# Nanobody design against a bacterial plasmid stabilization protein

The target is a bacterial plasmid stabilization protein, or possibly one domain of it.

Target sequence: MYKILIKKSAEKDIDGINEPYLSAIINDIESLKENPRNINVKKLVNKSNEYRLRVGDYRVLFFIEEEEKVIKISRVIHRKDAYK

Starting nanobody, numbered sequentially along the chain: EVQLVESGGGTVQPGGSLRLSCEVSGTLNGIYIAGWDRQAPGKQRELVATITSSGGITYADSVKGRFAISRDKDKNTVYLEMNNLKPEDTAVYYCDVIQFSSSTGELYRSWGQGTQVTVSS

Here is the predicted structure of the unmutated complex.
């Protein structure tokens, strides 16, 4: 299936997230290995390989490198911070 | 990666108690989530409880107030204390860990073999 790599920016984002949200986010990220285009995923407009996974009030931003079968998690942000 | 070995399952009467143990071998550091899932015959695997590297704890609604998860860092062991057990708690209980590799950033998930818990009247 896909390999999931976390970028430093997303690692920092995750450090600031408390339960119960952290567990839900990590589990939903892990599920991308089998289905990176599930019902909670949307492709970002005007981006070639960028996607957003919705987990409650959080958004997980990621890239798909199809040739290598790699998902790179770039950000994990609260939807309120998406207006900044 | 880590290897996980569960123990402490068994058969008890309703209202009884059990303590599950999950011994973790290998290196468990950085960001991780350790926890317990369970699967009853013919049902989907469901989350029971989690404990994070920062000490955050969650429980499924069905077990709140009856189950307690903890970690002993000195013994590298994750515990699930199960009290006031009910027939509906009958399942195979699995320990699992999700962690990010500190060297590559790769997400890994490790599962134990599972331990049977049976609550029979």
């Amino acid at each position: 299936m896909y390999k999931i790599l976390i970028k430093k920016s997303a690692e920092k984002d995750i450090d600031g997230i408390n339960e119960p949200y952290l567990s839900a986010i990590i589990n939903d990220i892990e599920s991308l290995k089998e289905n990176p285009r599930n019902i909670n995923v949307k492709k970002l407009v005007n981006k070639s390989n960028e996607y957003r996974l919705r987990v409650g009030d959080y958004r997980v931003l990621f890239f798909i490198e199809e040739e290598e079968k790699v998902i790179k998690i770039s950000r994990v942000i609260h939807r309120k911070d998406a207006y900044k | 990666e880590v290897q996980l070995v569960e123990s402490g399952g068994g058969t008890v009467q309703p209202g009884g108690s059990l303590r599950l143990s999950c011994e973790v071998s290998g290196t468990l550091n950085g960001i991780y989530i350790a926890g317990w899932d369970r699967q009853a015959p013919g049902k989907q695997r469901e989350l029971v409880a989690t404990i994070t590297s920062s000490g955050g704890i969650t429980y499924a609604d069905s077990v709140k107030g009856r189950f307690a998860i903890s970690r002993d860092k000195d013994k590298n062991t994750v515990y699930l204390e199960m009290n006031n057990l009910k027939p509906e708690d009958t399942a195979v209980y699995y320990c699992d860990v999700i962690q990010f590799s500190s060297s590559t950033g790769e997400l890994y998930r490790s599962w134990g073999q599972g331990t049977q818990v049976t609550v029979s009247s």

All structures and outcomes here come from computation, and none is measured by experiment.

## The binder's CDR loops

If T52R and R109T are made, the binder is predicted to bind far worse than the baseline, meaning the best design so far, here the starting one. In the baseline, the binder's T52 rests against target E19, while its R109 hydrogen-bonds to target N27 and forms a salt bridge with E30. The variant has no reliable pose. Threonine cannot supply that salt bridge, though the bulkier arginine at 52 could also be responsible.

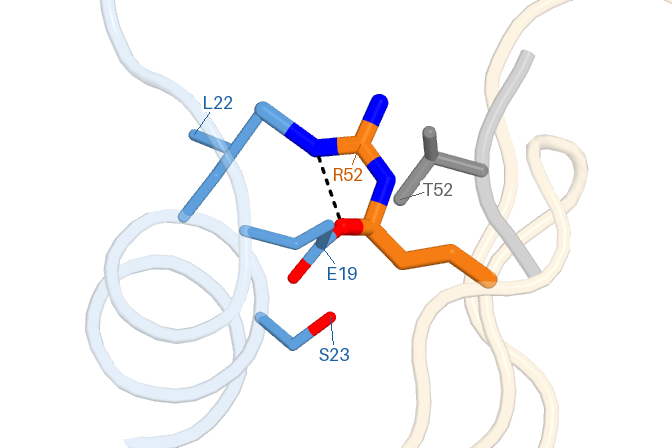
Binder change T52R near target E19, L22 and S23, with the old side chain gray, the new one orange and target residues blue. Dashes in these pictures mark polar contacts in a single prediction; some don't hold up in repeat predictions, and the text doesn't count them.

Here T104S and G105K, both in CDR3, are examined. Predicted binding is essentially unaffected. Either residue at 104 only grazes target L5. K105 keeps the glycine's backbone hydrogen bond with target I6 and adds a salt bridge to E11, while binder L107 loses a hydrogen bond to target K33. The gains and losses may cancel, and the baseline stays.

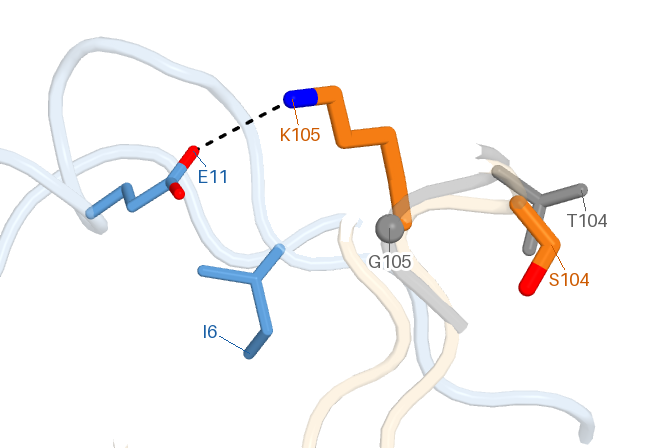
Binder changes G105K and T104S with target I6 and E11.

The next variant models I98W and L107W, which appear to impair binding severely. In the baseline, I98 packs against target I26, and L107 touches target I4 and E30 while pairing its backbone with I4. No dependable pose emerges, perhaps because tryptophan is too large for one or both sites.

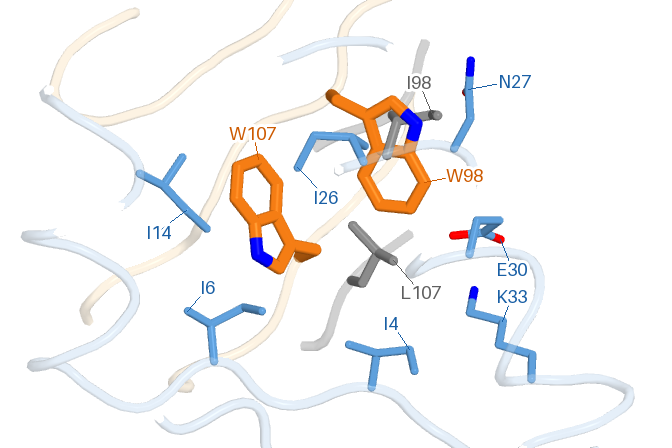
Binder changes L107W and I98W among target I4, I6, I14, I26, N27, E30 and K33.

With I31R and L107D, the binder's predicted hold loosens sharply. Both replace hydrophobic side chains with charges: I31, in CDR1, lies against target I14, and L107 against target I4 and E30. The variant cannot be placed with confidence. Aspartate beside the acidic E30 is a plausible cause, but it is not tested alone.

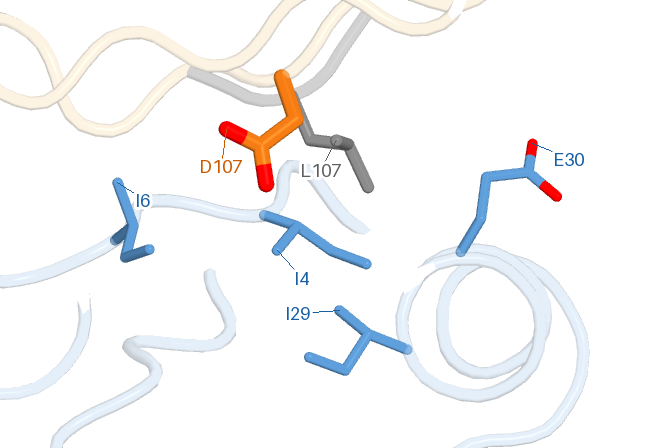
Binder change L107D, laid onto the earlier design's pose, with target I4, I6, I29 and E30.

If I98F and G105L are made, the binder is expected to bind much worse, and its pose is again uncertain. Phenylalanine may crowd the site where I98 meets target I26. Leucine at 105, unlike the earlier lysine, has no charge to offer target E11.

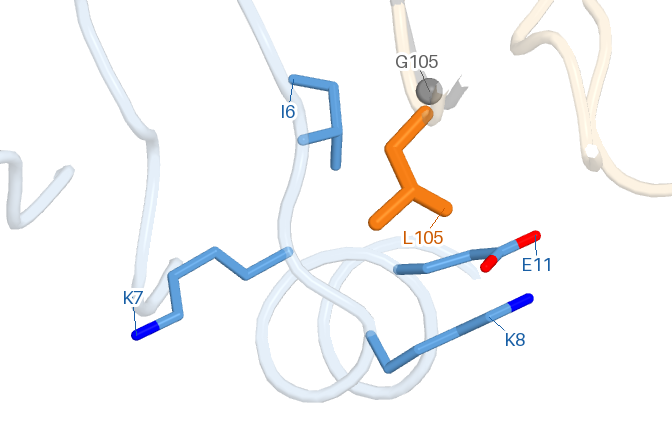
Binder change G105L beside target I6, K7, K8 and E11.

## The target's E19 loop and I6 strand

Here G56F and F100L are examined, and predicted binding is enhanced. In CDR2, G56 hardly reaches target E19, whereas F56 lays its ring against E19 and P20. In CDR3, F100 contacts target I6, I14 and I26, while the smaller L100 contacts I6 and E11. Binder L107 gains packing with target I26 and I29, although binder I31, T52 and I98 give up some of theirs. Neither change can be credited separately, and both enter the baseline.

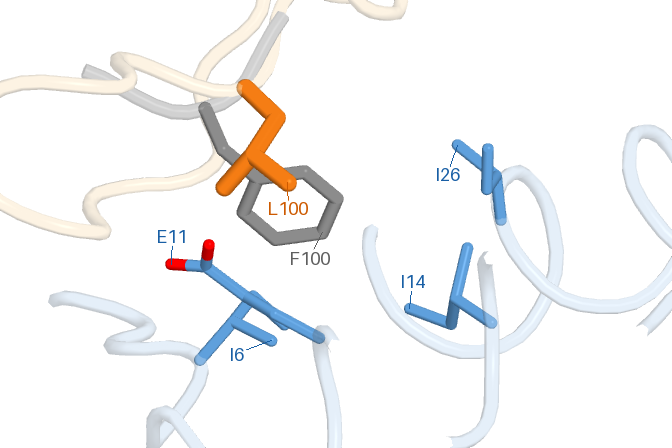
Binder change F100L with target I6, E11, I14 and I26.

Modeled next are I31Y and G105R, which appear to enhance binding. I31 now only skims target I14 and I26. Y31 packs against target L22 and I26 and hydrogen-bonds to E19 and the backbone of S23, a good use of a ring with a polar tip. R105 retains the backbone pairing with target I6, adds a further hydrogen bond there, lies along I6, K8 and E11, and forms a salt bridge with E11. Either change could account for the gain, and both are carried forward.

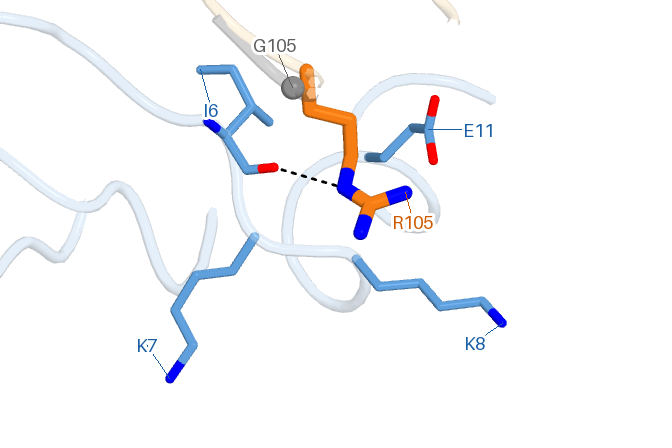
Binder change G105R alongside target I6, K7, K8 and E11.

With T52I and L100N, the modeled hold becomes far looser, and no trustworthy pose is found. Baseline T52 makes only glancing contact with target E19 and S23, while L100 packs against target I6. A polar amide is probably a poor partner for that isoleucine, though losing the hydroxyl at 52 may matter too.

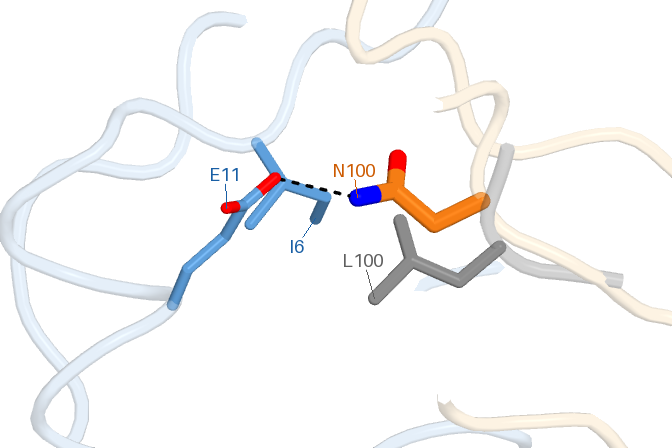
Binder change L100N near target I6 and E11.

If R105M and L107M are made, the binder is predicted to bind far worse. M107 preserves the leucine's contacts with target I4, I26, I29 and E30 and adds a backbone hydrogen bond to K33. M105 keeps the backbone pairing and packing with target I6 but loses the extra hydrogen bond, the K8 contact and the E11 salt bridge. The contacts point to position 105 as the likelier cause.

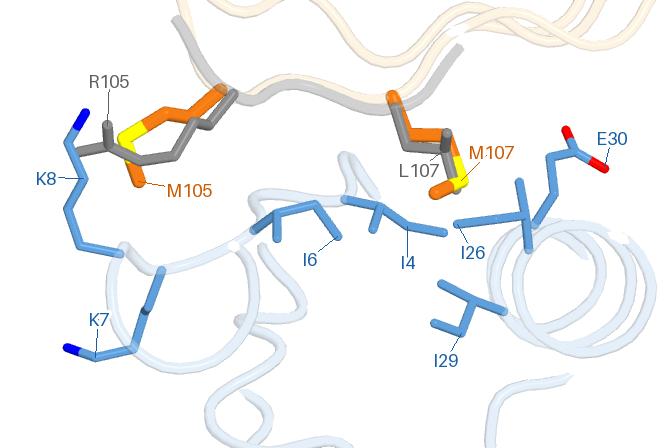
Binder changes L107M and R105M with target I4, I6, K7, K8, I26, I29 and E30.

## CDR3 near target E11, and the CDR2 edge

Here Q99L and S102R are examined. Predicted binding is enhanced, and both join the baseline. Neither glutamine nor leucine at 99 has a lasting contact with the target, nor does S102, and R102 merely brushes target E11. The contacts do not explain the gain. A shift in loop shape or longer-range attraction to E11 is possible.

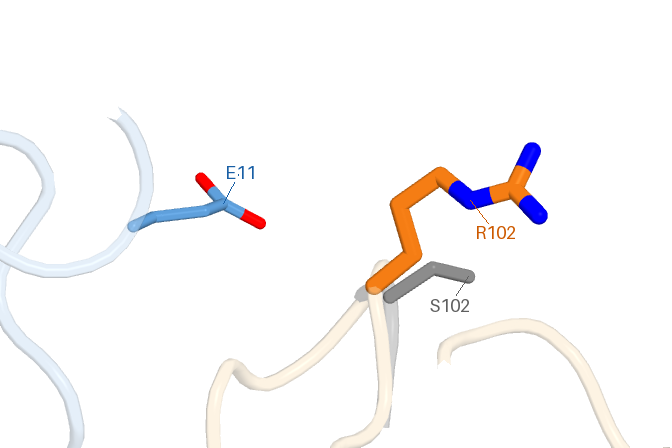
Binder change S102R near target E11.

This variant models R102S and R105E, which appear to impair binding greatly. In the current baseline, R105 packs against target I6, K8 and E11, with its charge close to that of K8. E105 loses the hydrogen bonds to I6 and only grazes I4 and L5, while binder E106 comes away from target L5. Position 102 stays peripheral. Repulsion between the new glutamate and target E11 may be displacing the loop.

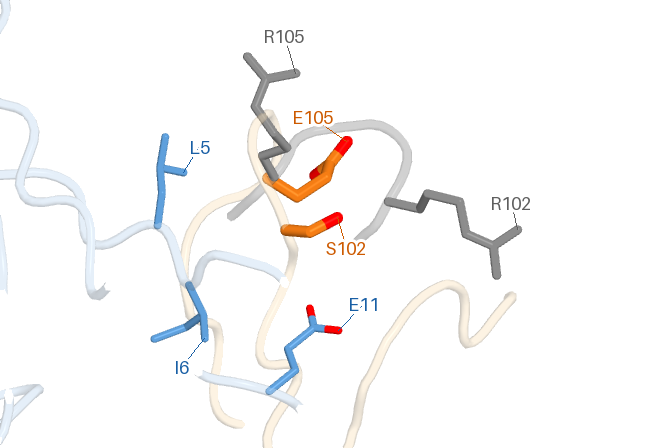
Binder changes R105E and R102S, with the old binder laid onto the new pose, near target L5, I6 and E11.

With S54R and F56L, the predicted hold is about the same, so the baseline stands. S54 hydrogen-bonds to target E19, whereas R54 bonds to the backbone of I17 and packs against E19 and L22. L56 covers target E19 and P20 as the phenylalanine does. This edge seems to accept more than one arrangement.

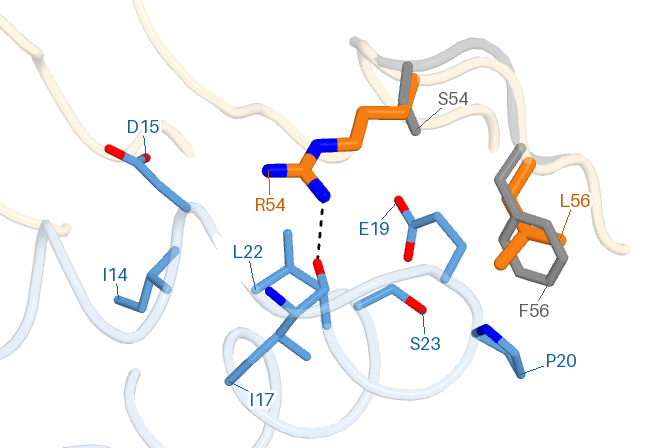
Binder changes S54R and F56L with target I14, D15, I17, E19, P20, L22 and S23.

If R105I and R109Y are made, the binder is expected to bind much worse. Both remove an arginine that lies against a target glutamate, E11 for R105 and E30 for R109. The variant yields no credible pose. Losing these complementary charges is a reasonable explanation, although their shares cannot be separated.

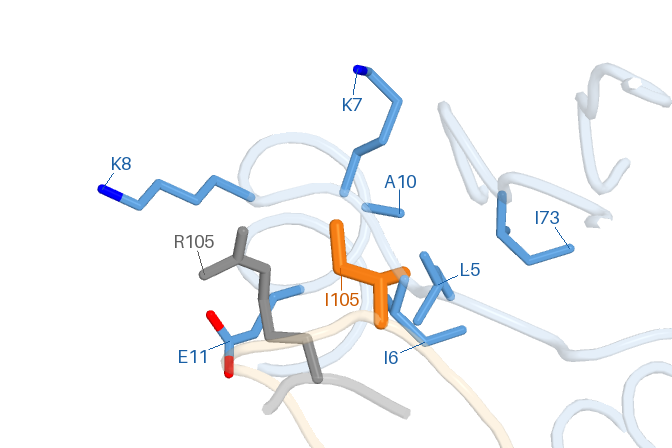
Binder change R105I, laid onto the earlier design's pose, with target L5, I6, K7, K8, A10, E11 and I73.

## The target's hydrophobic patch and its borders

Here L100F and L107I are examined. Modeled binding is largely unaffected, and neither is kept. F100 adds target E11 and I14 to the leucine's contact with I6. I107 reproduces the backbone bond to target I4 and the packing against I4, I6, I26, I29 and E30. Both sites seem to tolerate these hydrophobic swaps, and the added contacts bring no evident benefit.

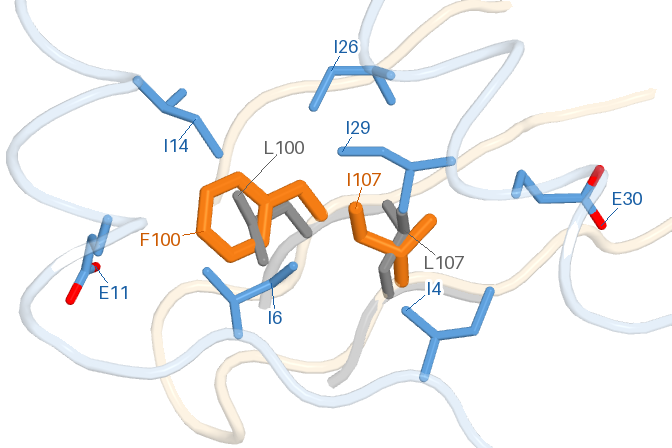
Binder changes L107I and L100F among target I4, I6, E11, I14, I26, I29 and E30.

Modeled in this case are F56E and T104P, which appear to leave binding about where it was. E56 still touches target E19 but loses P20, and P104 gives up a faint contact with target L5. Small contacts shift elsewhere. That even an acid is accepted beside E19 suggests position 56 is fairly exposed. The baseline is retained.

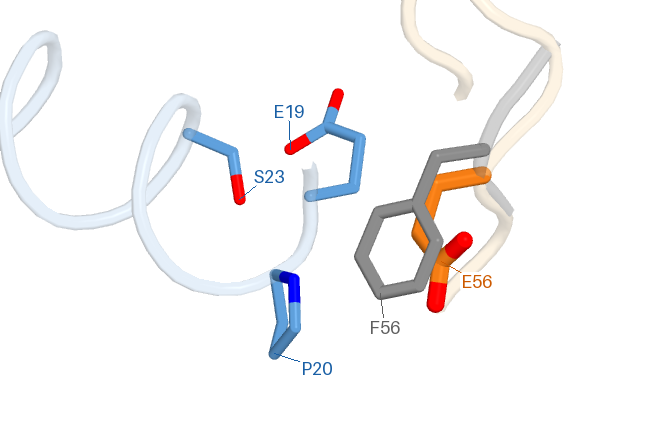
Binder change F56E with target E19, P20 and S23.

With R105P and Y108F, the predicted hold loosens greatly. Either ring at 108 scarcely meets target K33. P105 keeps a backbone hydrogen bond with target I6 but none of the arginine's packing, and binder L107 slips off target I6 and I26. Proline lacks both the reach and the charge of arginine, making it the more likely cause.

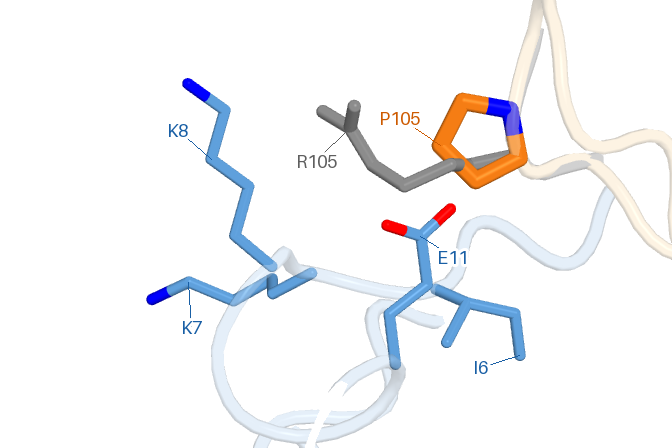
Binder change R105P beside target I6, K7, K8 and E11.

If F56M and L100N are made, the binder is predicted to bind far worse. M56 leaves target E19 and P20 and only skims D15, suggesting a shifted pose. N100 still touches target I6 and gains hydrogen bonds to its backbone and to E11, but binder R105 loses its packing and extra hydrogen bond with I6. Since position 56 accepts leucine and glutamate in other variants, asparagine is the stronger suspect.

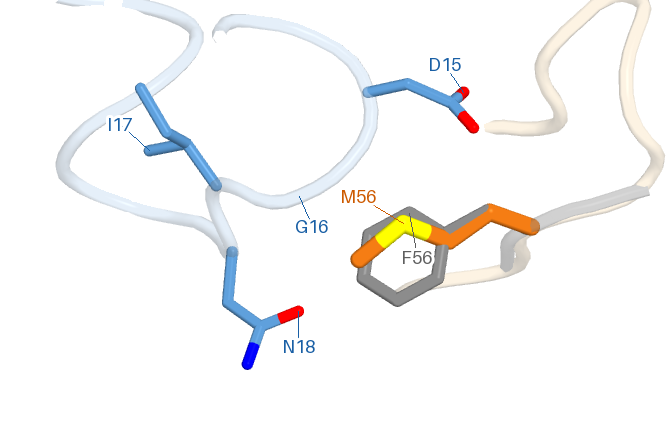
Binder change F56M, with the old binder laid onto the new pose, near target D15, G16, I17 and N18.

Here L100E and L107F are examined. Predicted binding is greatly diminished, with no reliable pose. Glutamate would put a negative charge against target I6 and near E11. Phenylalanine may be too bulky for the space L107 fills among target I4, I6, I26, I29 and E30. Either could be responsible.

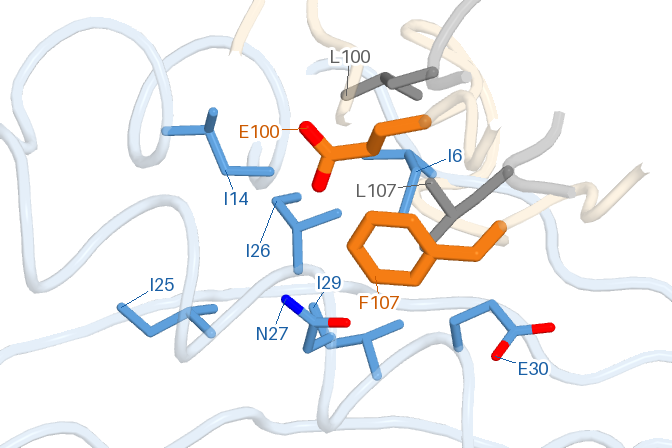
Binder changes L107F and L100E, laid onto the earlier design's pose, with target I6, I14, I25, I26, N27, I29 and E30.

## The whole interface

The best design carries I31Y, G56F, Q99L, F100L, S102R and G105R. It is predicted to bind far better than the starting nanobody, and its interface is modeled with confidence.

Final sequence: EVQLVESGGGTVQPGGSLRLSCEVSGTLNGYYIAGWDRQAPGKQRELVATITSSGFITYADSVKGRFAISRDKDKNTVYLEMNNLKPEDTAVYYCDVILLSRSTRELYRSWGQGTQVTVSS

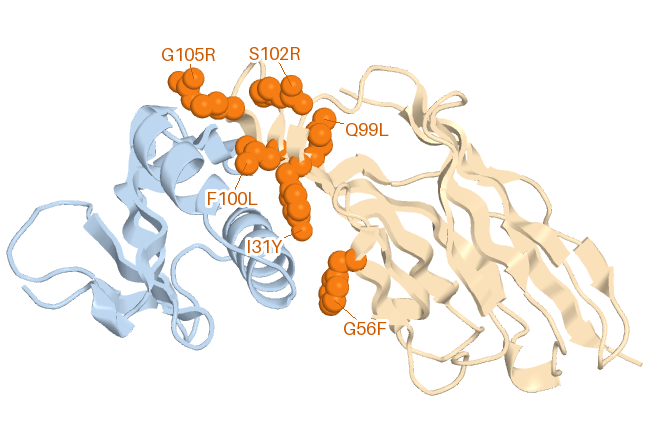
The final complex, with the target pale blue, the binder pale orange and side chains that differ from the start as orange spheres.

The predictions favor a CDR3 whose backbone pairs with the target's strand, binder 105 with I6 and binder 107 with I4. Position 107 suits leucine or isoleucine, packed among target I4, I6, I26, I29 and E30, and position 100 suits leucine or phenylalanine against target I6. Arginine is favored at binder 105, beside target E11, and at 109, paired with target E30. Binder I33 and I98 complete the packing along the target's helix from S23 to E30.

Around target E19, the favored arrangement has binder Y31 packing against target L22 and I26 while hydrogen-bonding to E19, as binder T52 and S54 also do. Binder positions 54, 56 and 104 appear more permissive. L99 and R102 are favored as a pair, for reasons the contacts leave open.

Changes always come in pairs, so the cautions are inferences. The predictions argue against aromatic rings at binder 98 or 107, an acid at 107, polar or acidic side chains at 100, and replacing T52 or R109. At 105, they disfavor trading arginine for a hydrophobic residue, proline or glutamate.